# Changing a minibinder against a TnsA-like transposase subunit

We start with a 67-residue helical minibinder. Its target is a TnsA-like heteromeric transposase endonuclease subunit from Mycobacterium, possibly just one domain of it.

Target sequence: MSLEPAVDLSTATIAYRPAVGEERSVSAEKVSPAALFDAAPWRTFRWYFGQRHYSGTYWSATQNDHVIYESRLELANLLLADFDPGVLRIVAQPFVLRVEVDGQVRKHIPDYLLDSAGEPVVVDVVRGGRMTESKVVQLCAWTREVVESLGWSYWW

Starting design: MSRAERLAERLADAIADDADGPEAKELSIEMLRRIAAGESLEEVLEWGLEFVRRAKRRRRRRRRRRR

Predicted complex (target, then binder):
């Protein structure tokens, strides 16, 4: 028996910015992973009142191009992905996931999407200390449920 | 946390100010080449940490000589 949040998978949508053309939004179950691997990062600048955001670019040999990161922990995860010979593609901030959870629309932009030996892998980089926060646990739980329903893997 | 994860965090800390520069590009290319040649991830991460340390020493010496 599952005690997970009530995720309504039929409401799941993915919005992404293709390399050419306008932003697209599609039912999650109908999205082409190939299109997501060509997508531009969803966010470009962030301003947080009372907080500092650190972002940068890292040149990835896997991508033969730069990949953005928004924390040193994200950069550490980029390094691990870049040096994993099974990882063929690395895309930052690949899309916005939207889904109804317990009757409310939730949204999330995953940190990375990887092509790992032909399998899409959605990655959220979360500090271990934050895994005690109810909101973070809930976010990861419903994200995992949607991602796995697509036949993809989720790493957090 | 695995040893590889700890090493990757150390490497990320070491390169964060210059992760898009020529030394980071050399690092990324060479690390991927070593992995492809069969070296373990931990061995390559340890090499990367030393590579970055050497690069930082070269920068300090160049700054001193440039006045």
């Amino acid at each position: 028996m599952s005690l997970e949040p009530a995720v309504d998978l039929s409401t799941a949508t993915i919005a992404y910015r293709p390399a050419v053309g306008e932003e697209r939004s599609v039912s999650a179950e109908k999205v082409s992973p190939a299109a997501l691997f060509d997508a531009a990062p969803w966010r470009t600048f962030r301003w947080y009142f009372g907080q500092r955001h650190y972002s940068g670019t890292y040149w990835s040999a896997t991508q033969n191009d730069h990949v953005i990161y928004e924390s040193r922990l994200e950069l550490a995860n980029l390094l691990l992905a870049d040096f994993d010979p099974g990882v063929l593609r690395i895309v930052a901030q690949p899309f916005v996931l939207r889904v109804e959870v317990d009757g409310q629309v939730r949204k999330h932009i995953p940190d990375y999407l990887l092509d790992s030996a032909g399998e899409p892998v959605v990655v959220d980089v979360v500090r271990g200390g934050r895994m005690t926060e109810s909101k973070v646990v809930q976010l990861c739980a419903w994200t995992r449920e949607v991602v796995e329903s697509l036949g993809w893997s989720y790493w957090w | 946390m695995s040893r590889a994860e700890r090493l990757a965090e150390r490497l990320a800390d070491a390169i964060a100010d210059d992760a898009d520069g020529p030394e980071a590009k050399e690092l990324s290319i060479e690390m991927l080449r070593r992995i492809a040649a069969g070296e373990s991830l931990e061995e390559v991460l340890e090499w990367g940490l030393e590579f970055v340390r050497r690069a930082k020493r070269r920068r300090r010496r160049r700054r001193r000589r440039r006045r």

All structures and binding changes here are computational predictions, not observations.

The binder's first helix lies along a target helix bearing Arg72, Leu73, Leu75, Ala76, Leu79 and Leu80. The loop that follows pairs its backbone with the target strand at Thr57 and Trp59. The second helix covers the target's Trp59, Ala61, Phe83 and Pro85, and the third also reaches Phe83. Each variant is built on the running best, initially this design, and compared with it.

## 1. p.Ile15Pro

Binder Ile15, in the first helix, packs against the target's Tyr58, Leu75 and Leu79. If we make p.Ile15Pro, do we lose affinity?

Yes, predicted affinity falls sharply, and no reliable binding arrangement emerges. Proline probably both distorts the helix and removes a well-placed hydrophobic side chain.

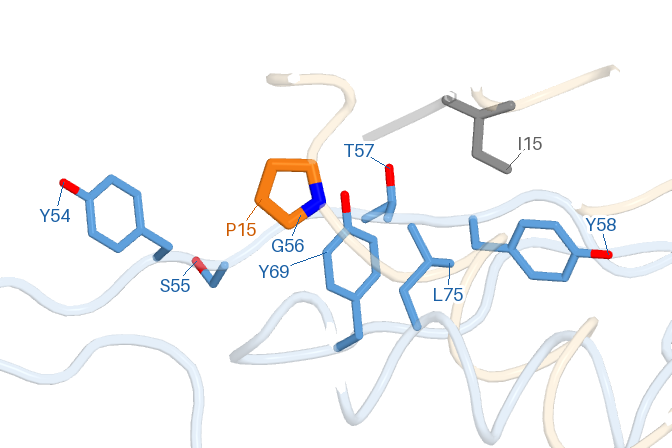
p.Ile15Pro laid onto the earlier design's pose near target Tyr58 and Leu75, with the old side chain gray, the new one orange and target residues blue. Each close-up shows one of several predicted models, with close polar atoms joined by dashes; the text follows the consensus of the predictions, so the two can differ.

## 2. p.Asp13Tyr/p.Asp20Gln

The binder's first-helix Asp13 forms a salt bridge with target Arg72, while its loop residue Asp20 hydrogen-bonds to target Thr57 through backbone and side chain. Does this variant improve binding?

No, it is a predicted regression. Tyr13 rests against Arg72 without pairing its charge, Gln20 finds no lasting partner, and binder Glu9 and Ile15 lose some packing. Either change could be responsible.

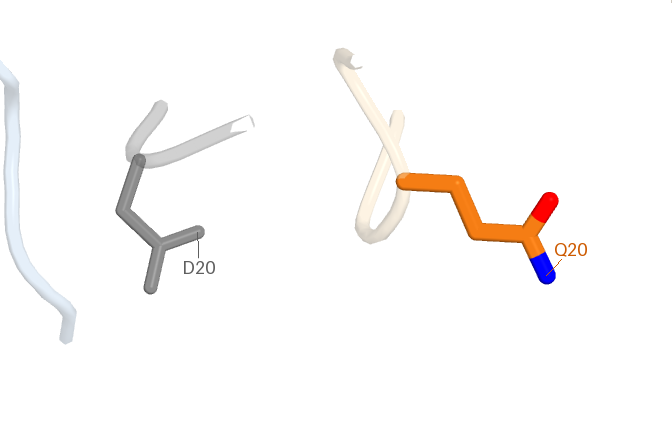
p.Asp20Gln, with the old binder laid onto the new pose and no target residue close enough to draw.

## 3. p.Ala16Pro

Binder Ala16, just past the first helix, touches target Arg72 and makes a backbone hydrogen bond to target Tyr69. What happens to affinity when p.Ala16Pro is introduced?

Predicted affinity holds steady. Pro16 only grazes Arg72, and the Tyr69 bond, the Asp13 salt bridge and some packing on target Tyr58 disappear. New hydrogen bonds to Arg72 from the backbone of binder Ala12 and Ile15 may compensate.

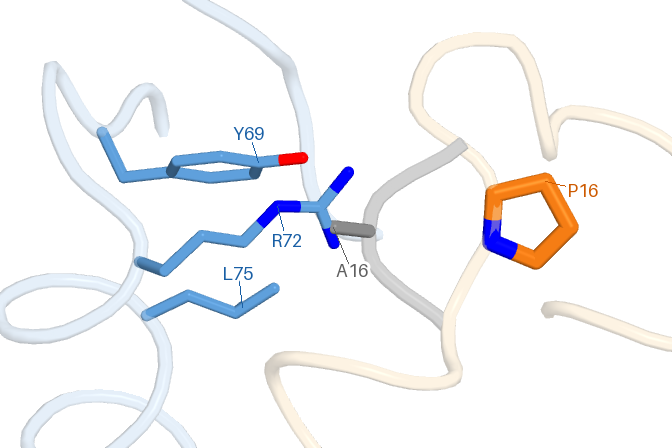
p.Ala16Pro beside target Tyr69, Arg72 and Leu75.

## 4. p.Ile29Arg

Binder Ile29, in the second helix, leans on target Trp59. Is p.Ile29Arg an upgrade or a downgrade for binding?

Neither; the model predicts a sideways move. Arg29 still packs on Trp59, its long aliphatic stem presumably standing in for isoleucine.

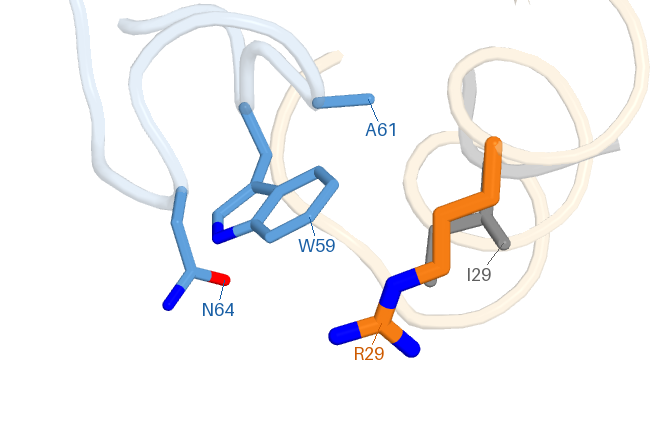
p.Ile29Arg beside target Trp59, Ala61 and Asn64.

## 5. p.Glu9Thr/p.Asp17Val

Binder Glu9, in the first helix, packs against target Leu73 and Ala76, and Asp17 in the binder's loop forms a salt bridge with target Arg72. Is this pair of changes deleterious?

Yes, predicted binding weakens. Thr9 hardly reaches Ala76, and Val17 has no stable contact. The lost interactions may matter, but so may the way these beta-branched residues constrain the backbone.

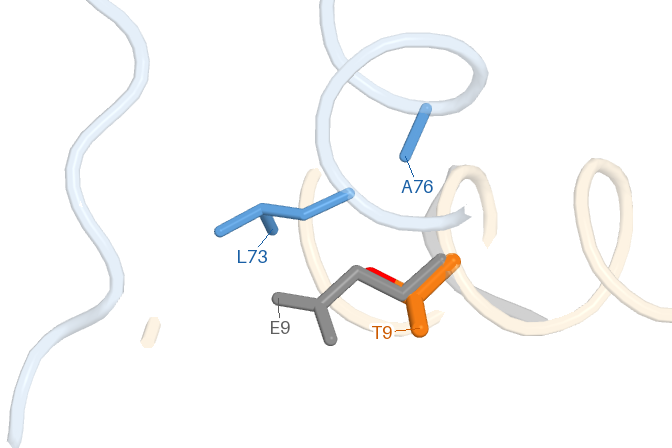
p.Glu9Thr beside target Leu73 and Ala76.

## 6. p.Glu9Ala

Now binder Glu9, which lies against target Leu73 and Ala76, changes alone. Would you call p.Glu9Ala a gain or a loss?

Seemingly neither, as predicted binding is about the same. Ala9 only brushes Ala76, and binder Leu45 leaves target Phe83. Glutamate's packing looks dispensable, so losing it is unlikely to explain the previous result by itself.

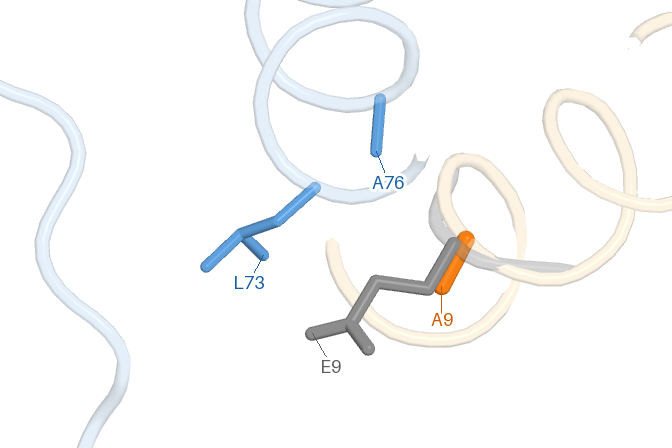
p.Glu9Ala beside target Leu73 and Ala76.

## 7. p.Glu9Leu/p.Ala12Phe

One helical turn from Glu9 and its target partners Leu73 and Ala76, binder Ala12 sits against target Leu75 and Ala76. If we make both changes, do we lose affinity?

Yes, predicted affinity plunges, and the model cannot place the binder with confidence. Phenylalanine plausibly finds no room where alanine fits between the helices, although the pair does not isolate it.

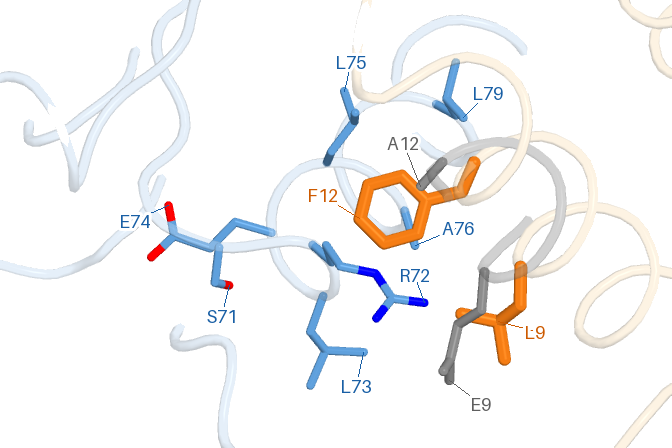
p.Glu9Leu/p.Ala12Phe beside target Arg72, Leu73, Leu75 and Ala76.

## 8. p.Leu11Gly

Binder Leu11, in the first helix, packs against target Leu79. Does p.Leu11Gly represent an improvement?

No, it is a large predicted regression. Gly11 scarcely meets Leu79, binder Ser28 loses its bond to target Tyr58, and binder Leu41 replaces Leu45 on target Phe83. Glycine likely costs both hydrophobic burial and helix stability.

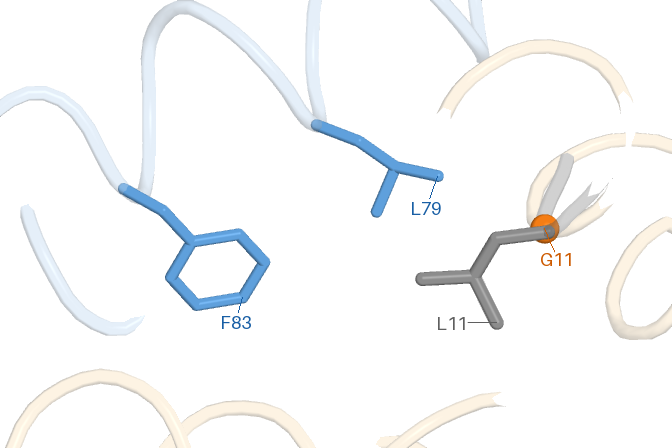
p.Leu11Gly beside target Leu79 and Phe83.

## 9. p.Asp13Trp/p.Met31Trp

Binder Asp13 pairs with target Arg72, and binder Met31, in the second helix, rests on target Phe83. What happens to affinity when both become tryptophan?

Predicted affinity falls. Trp13 lies against Arg72, while Trp31 packs on target Asp82 and Phe83 and hydrogen-bonds to the Asp82 backbone. Binder Leu11, Leu41 and Val44 also reach Phe83, so the added contacts do not explain the decline. Both variants with an aromatic residue at 13 fare worse, but each carries a second change.

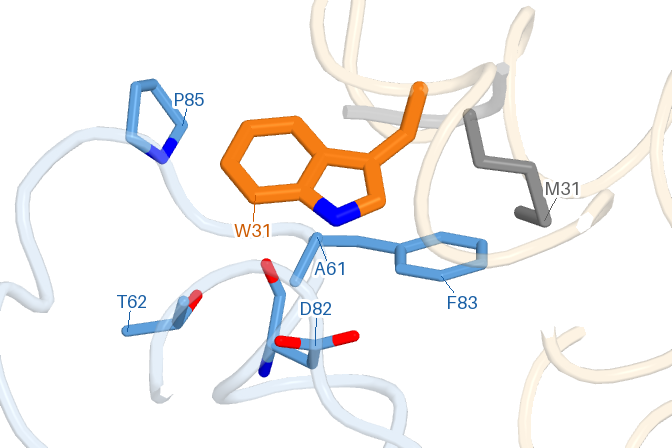
p.Met31Trp beside target Asp82, Phe83 and Pro85.

## 10. p.Ala16Val

We return to binder Ala16, which touches target Arg72 and bonds to target Tyr69 through its backbone. Is p.Ala16Val an upgrade or a downgrade?

Neither, according to the prediction. Val16 keeps the bond and packs against Tyr69, Arg72 and Leu75, while binder Asp20 reaches target His66. As with proline, this loop position appears accommodating.

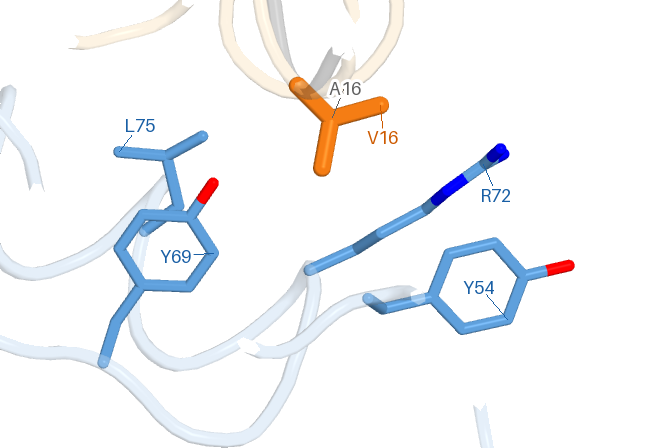
p.Ala16Val beside target Tyr69, Arg72 and Leu75.

## 11. p.Ala19Leu/p.Ser28His

Binder loop residue Ala19 nestles against target Tyr58, Tyr69 and Leu75 and pairs backbones with Trp59. Binder Ser28, in the second helix, touches Trp59 and hydrogen-bonds to target Tyr58, Asp82 and the Ala61 backbone. Are these changes deleterious?

Yes, severely so in the prediction, which yields no trustworthy placement. Both enlarge small, closely surrounded residues, so crowding is plausible, though we cannot say at which site.

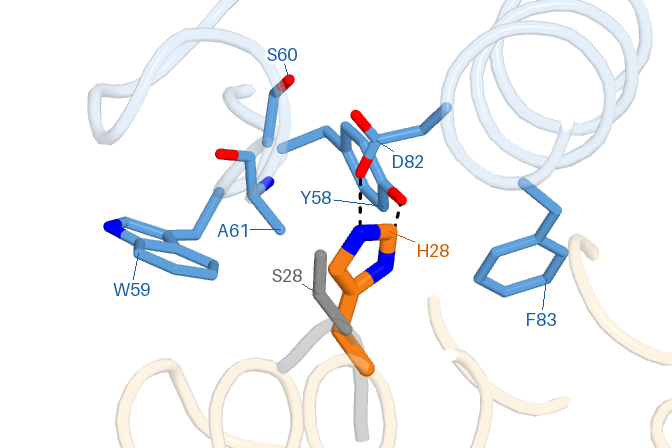
p.Ser28His beside target Tyr58, Trp59, Ala61 and Asp82.

## 12. p.Glu9Phe/p.Ile29Arg

Binder Glu9 contacts target Leu73 and Ala76, and binder Ile29 contacts target Trp59. In your view, is this variant a gain or a loss?

The prediction suggests a wash. Phe9 spreads over target Arg72, Leu73 and Ala76, whereas Arg29 only skims Trp59 and Ala61. Position 9 apparently has room for bulk, which strengthens the suspicion against Phe12 in variant 7.

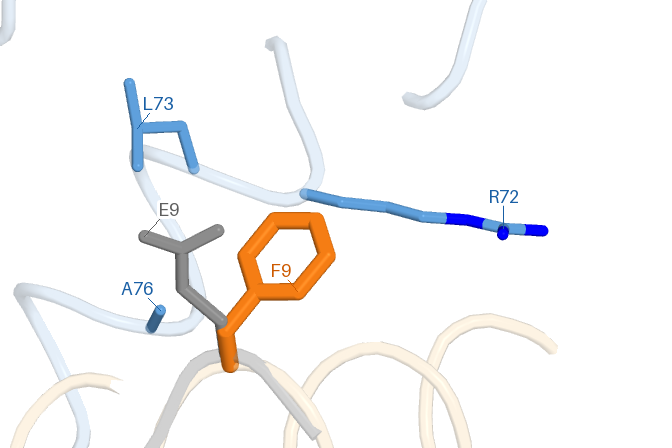
p.Glu9Phe beside target Arg72, Leu73 and Ala76.

## 13. p.Glu5His/p.Asp17Ala

Binder Glu5, early in the first helix, only just reaches target Leu80, and binder Asp17 pairs with target Arg72. If we make both changes, do we lose affinity?

No, predicted affinity is kept. His5 packs on Leu80, and Ala17 has no persistent contact. Either that salt bridge contributes little or the new packing offsets its loss.

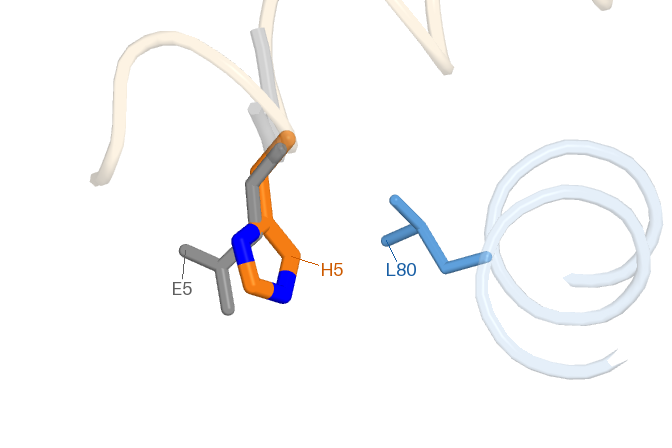
p.Glu5His beside target Leu80.

## 14. p.Ala19Tyr/p.Asp20Ser

Binder Ala19 and Asp20 pair backbones with target Trp59 and Thr57, and Ala19 also packs against Tyr58, Tyr69 and Leu75. Does this variant improve binding?

No; predicted binding is neither better nor worse. Yet neither new residue keeps a stable contact, binder Ala16 loses its Tyr69 bond, and binder Leu11 gains target Phe83.

The loop seems able to let go at little cost. That casts doubt on blaming positions 20 and 19 alone in variants 2 and 11.

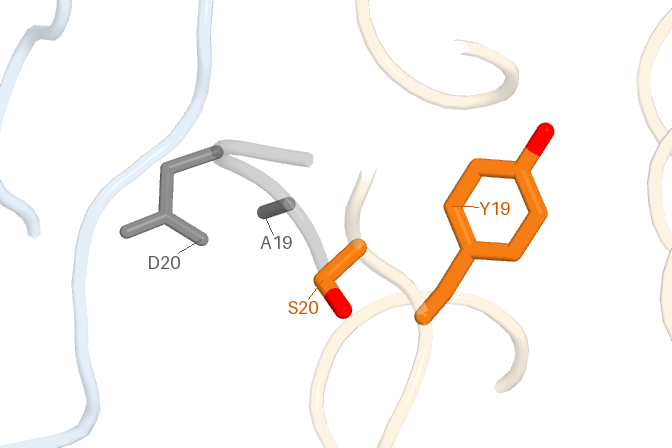
p.Ala19Tyr/p.Asp20Ser, with the old binder laid onto the new pose and no target residue close enough to draw.

## 15. p.Ser28Thr/p.Phe51Met

Binder Ser28 touches target Trp59 and hydrogen-bonds to Tyr58, Ala61 and Asp82. Binder Phe51, in the third helix, has no regular target contact. What happens to affinity when both change?

Predicted affinity rises, and this variant becomes the running best. Thr28 gives up the hydrogen bonds and packs on target Phe83, which binder Ile35 also reaches as it leaves Pro85. Some packing on target Tyr58 and Tyr69 is lost.

Threonine's extra methyl may suit the aromatic surface. Met51 stays off the target but could act through the binder's fold, so the credit belongs to the pair.

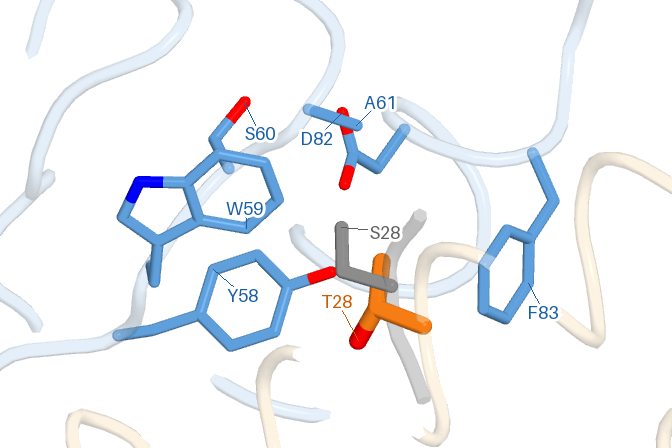
p.Ser28Thr beside target Tyr58, Trp59, Asp82 and Phe83.

## 16. p.Leu32Met

In the running best, binder Leu32 of the second helix packs against target Phe83. Is p.Leu32Met an upgrade or a downgrade?

It is a predicted upgrade, and joins Thr28 and Met51 in the running best. Met32 touches both target Ala61 and Phe83, binder Thr28 gains Ala61, and binder Ile35 regains Pro85. Binder Asp20 loses a hydrogen bond to Thr57, and Leu45 leaves Phe83. Flexible, unbranched methionine probably fits this hydrophobic patch more closely.

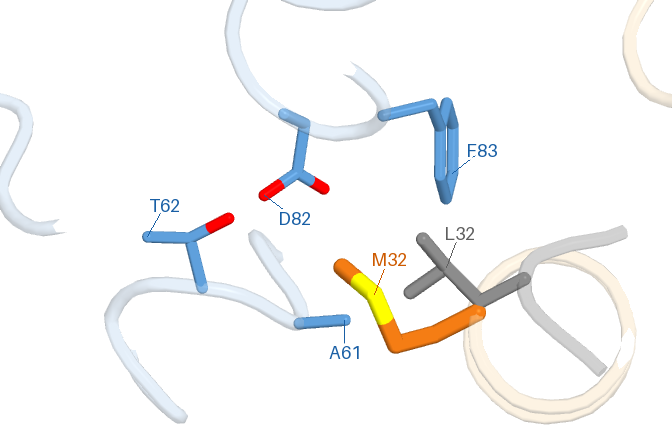
p.Leu32Met beside target Ala61, Thr62, Asp82 and Phe83.

## 17. p.Ala8Leu

Binder Ala8, in the first helix, sits against target Ala76 and Leu80. Is p.Ala8Leu deleterious?

Yes, predicted binding weakens. Leu8 reaches target Leu79, Leu80 and Phe83, and binder Leu45 returns to Phe83. However, binder Glu9, Ile15 and Thr28 lose target Ala76, Leu75 and Trp59, respectively. The larger side chain may wedge the helices apart.

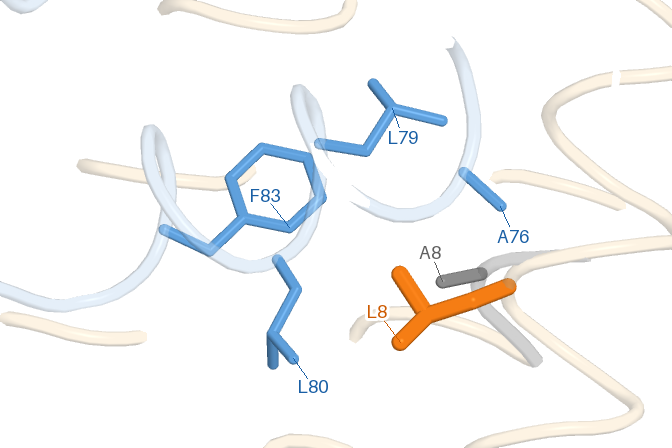
p.Ala8Leu beside target Ala76, Leu79, Leu80 and Phe83.

## What this target wants from a binder

The best design overall is variant 16, carrying p.Ser28Thr/p.Leu32Met/p.Phe51Met. It is predicted to bind better than the start, with a confidently modelled interface.

Final design: MSRAERLAERLADAIADDADGPEAKELTIEMMRRIAAGESLEEVLEWGLEMVRRAKRRRRRRRRRRR

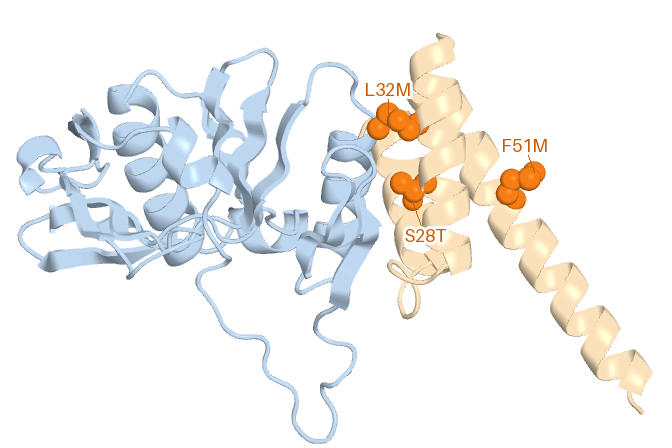
The final complex, with the target pale blue, the binder pale orange and side chains that differ from the start as orange spheres.

Against the target helix, the predictions favor small residues at binder position 8 and probably 12, with hydrophobic Leu11 and Ile15 covering target Leu79 and Leu75. Asp13 opposite target Arg72 is a sensible choice, though it never changes alone.

Around target Ala61 and Phe83, they favor compact or flexible packing from binder Thr28 and Met32, supported by Met31, Ile35 and Leu41. Thr28 is tested only alongside Met51. Binder positions 9, 16 and 29 and the loop's strand pairing appear more forgiving, though not every combination is tolerated.

The predictions argue against glycine at 11, proline at 15 and leucine at 8. Less certainly, they disfavor aromatic rings at 12, 13 and 28. Extra contacts alone do not ensure better predicted binding.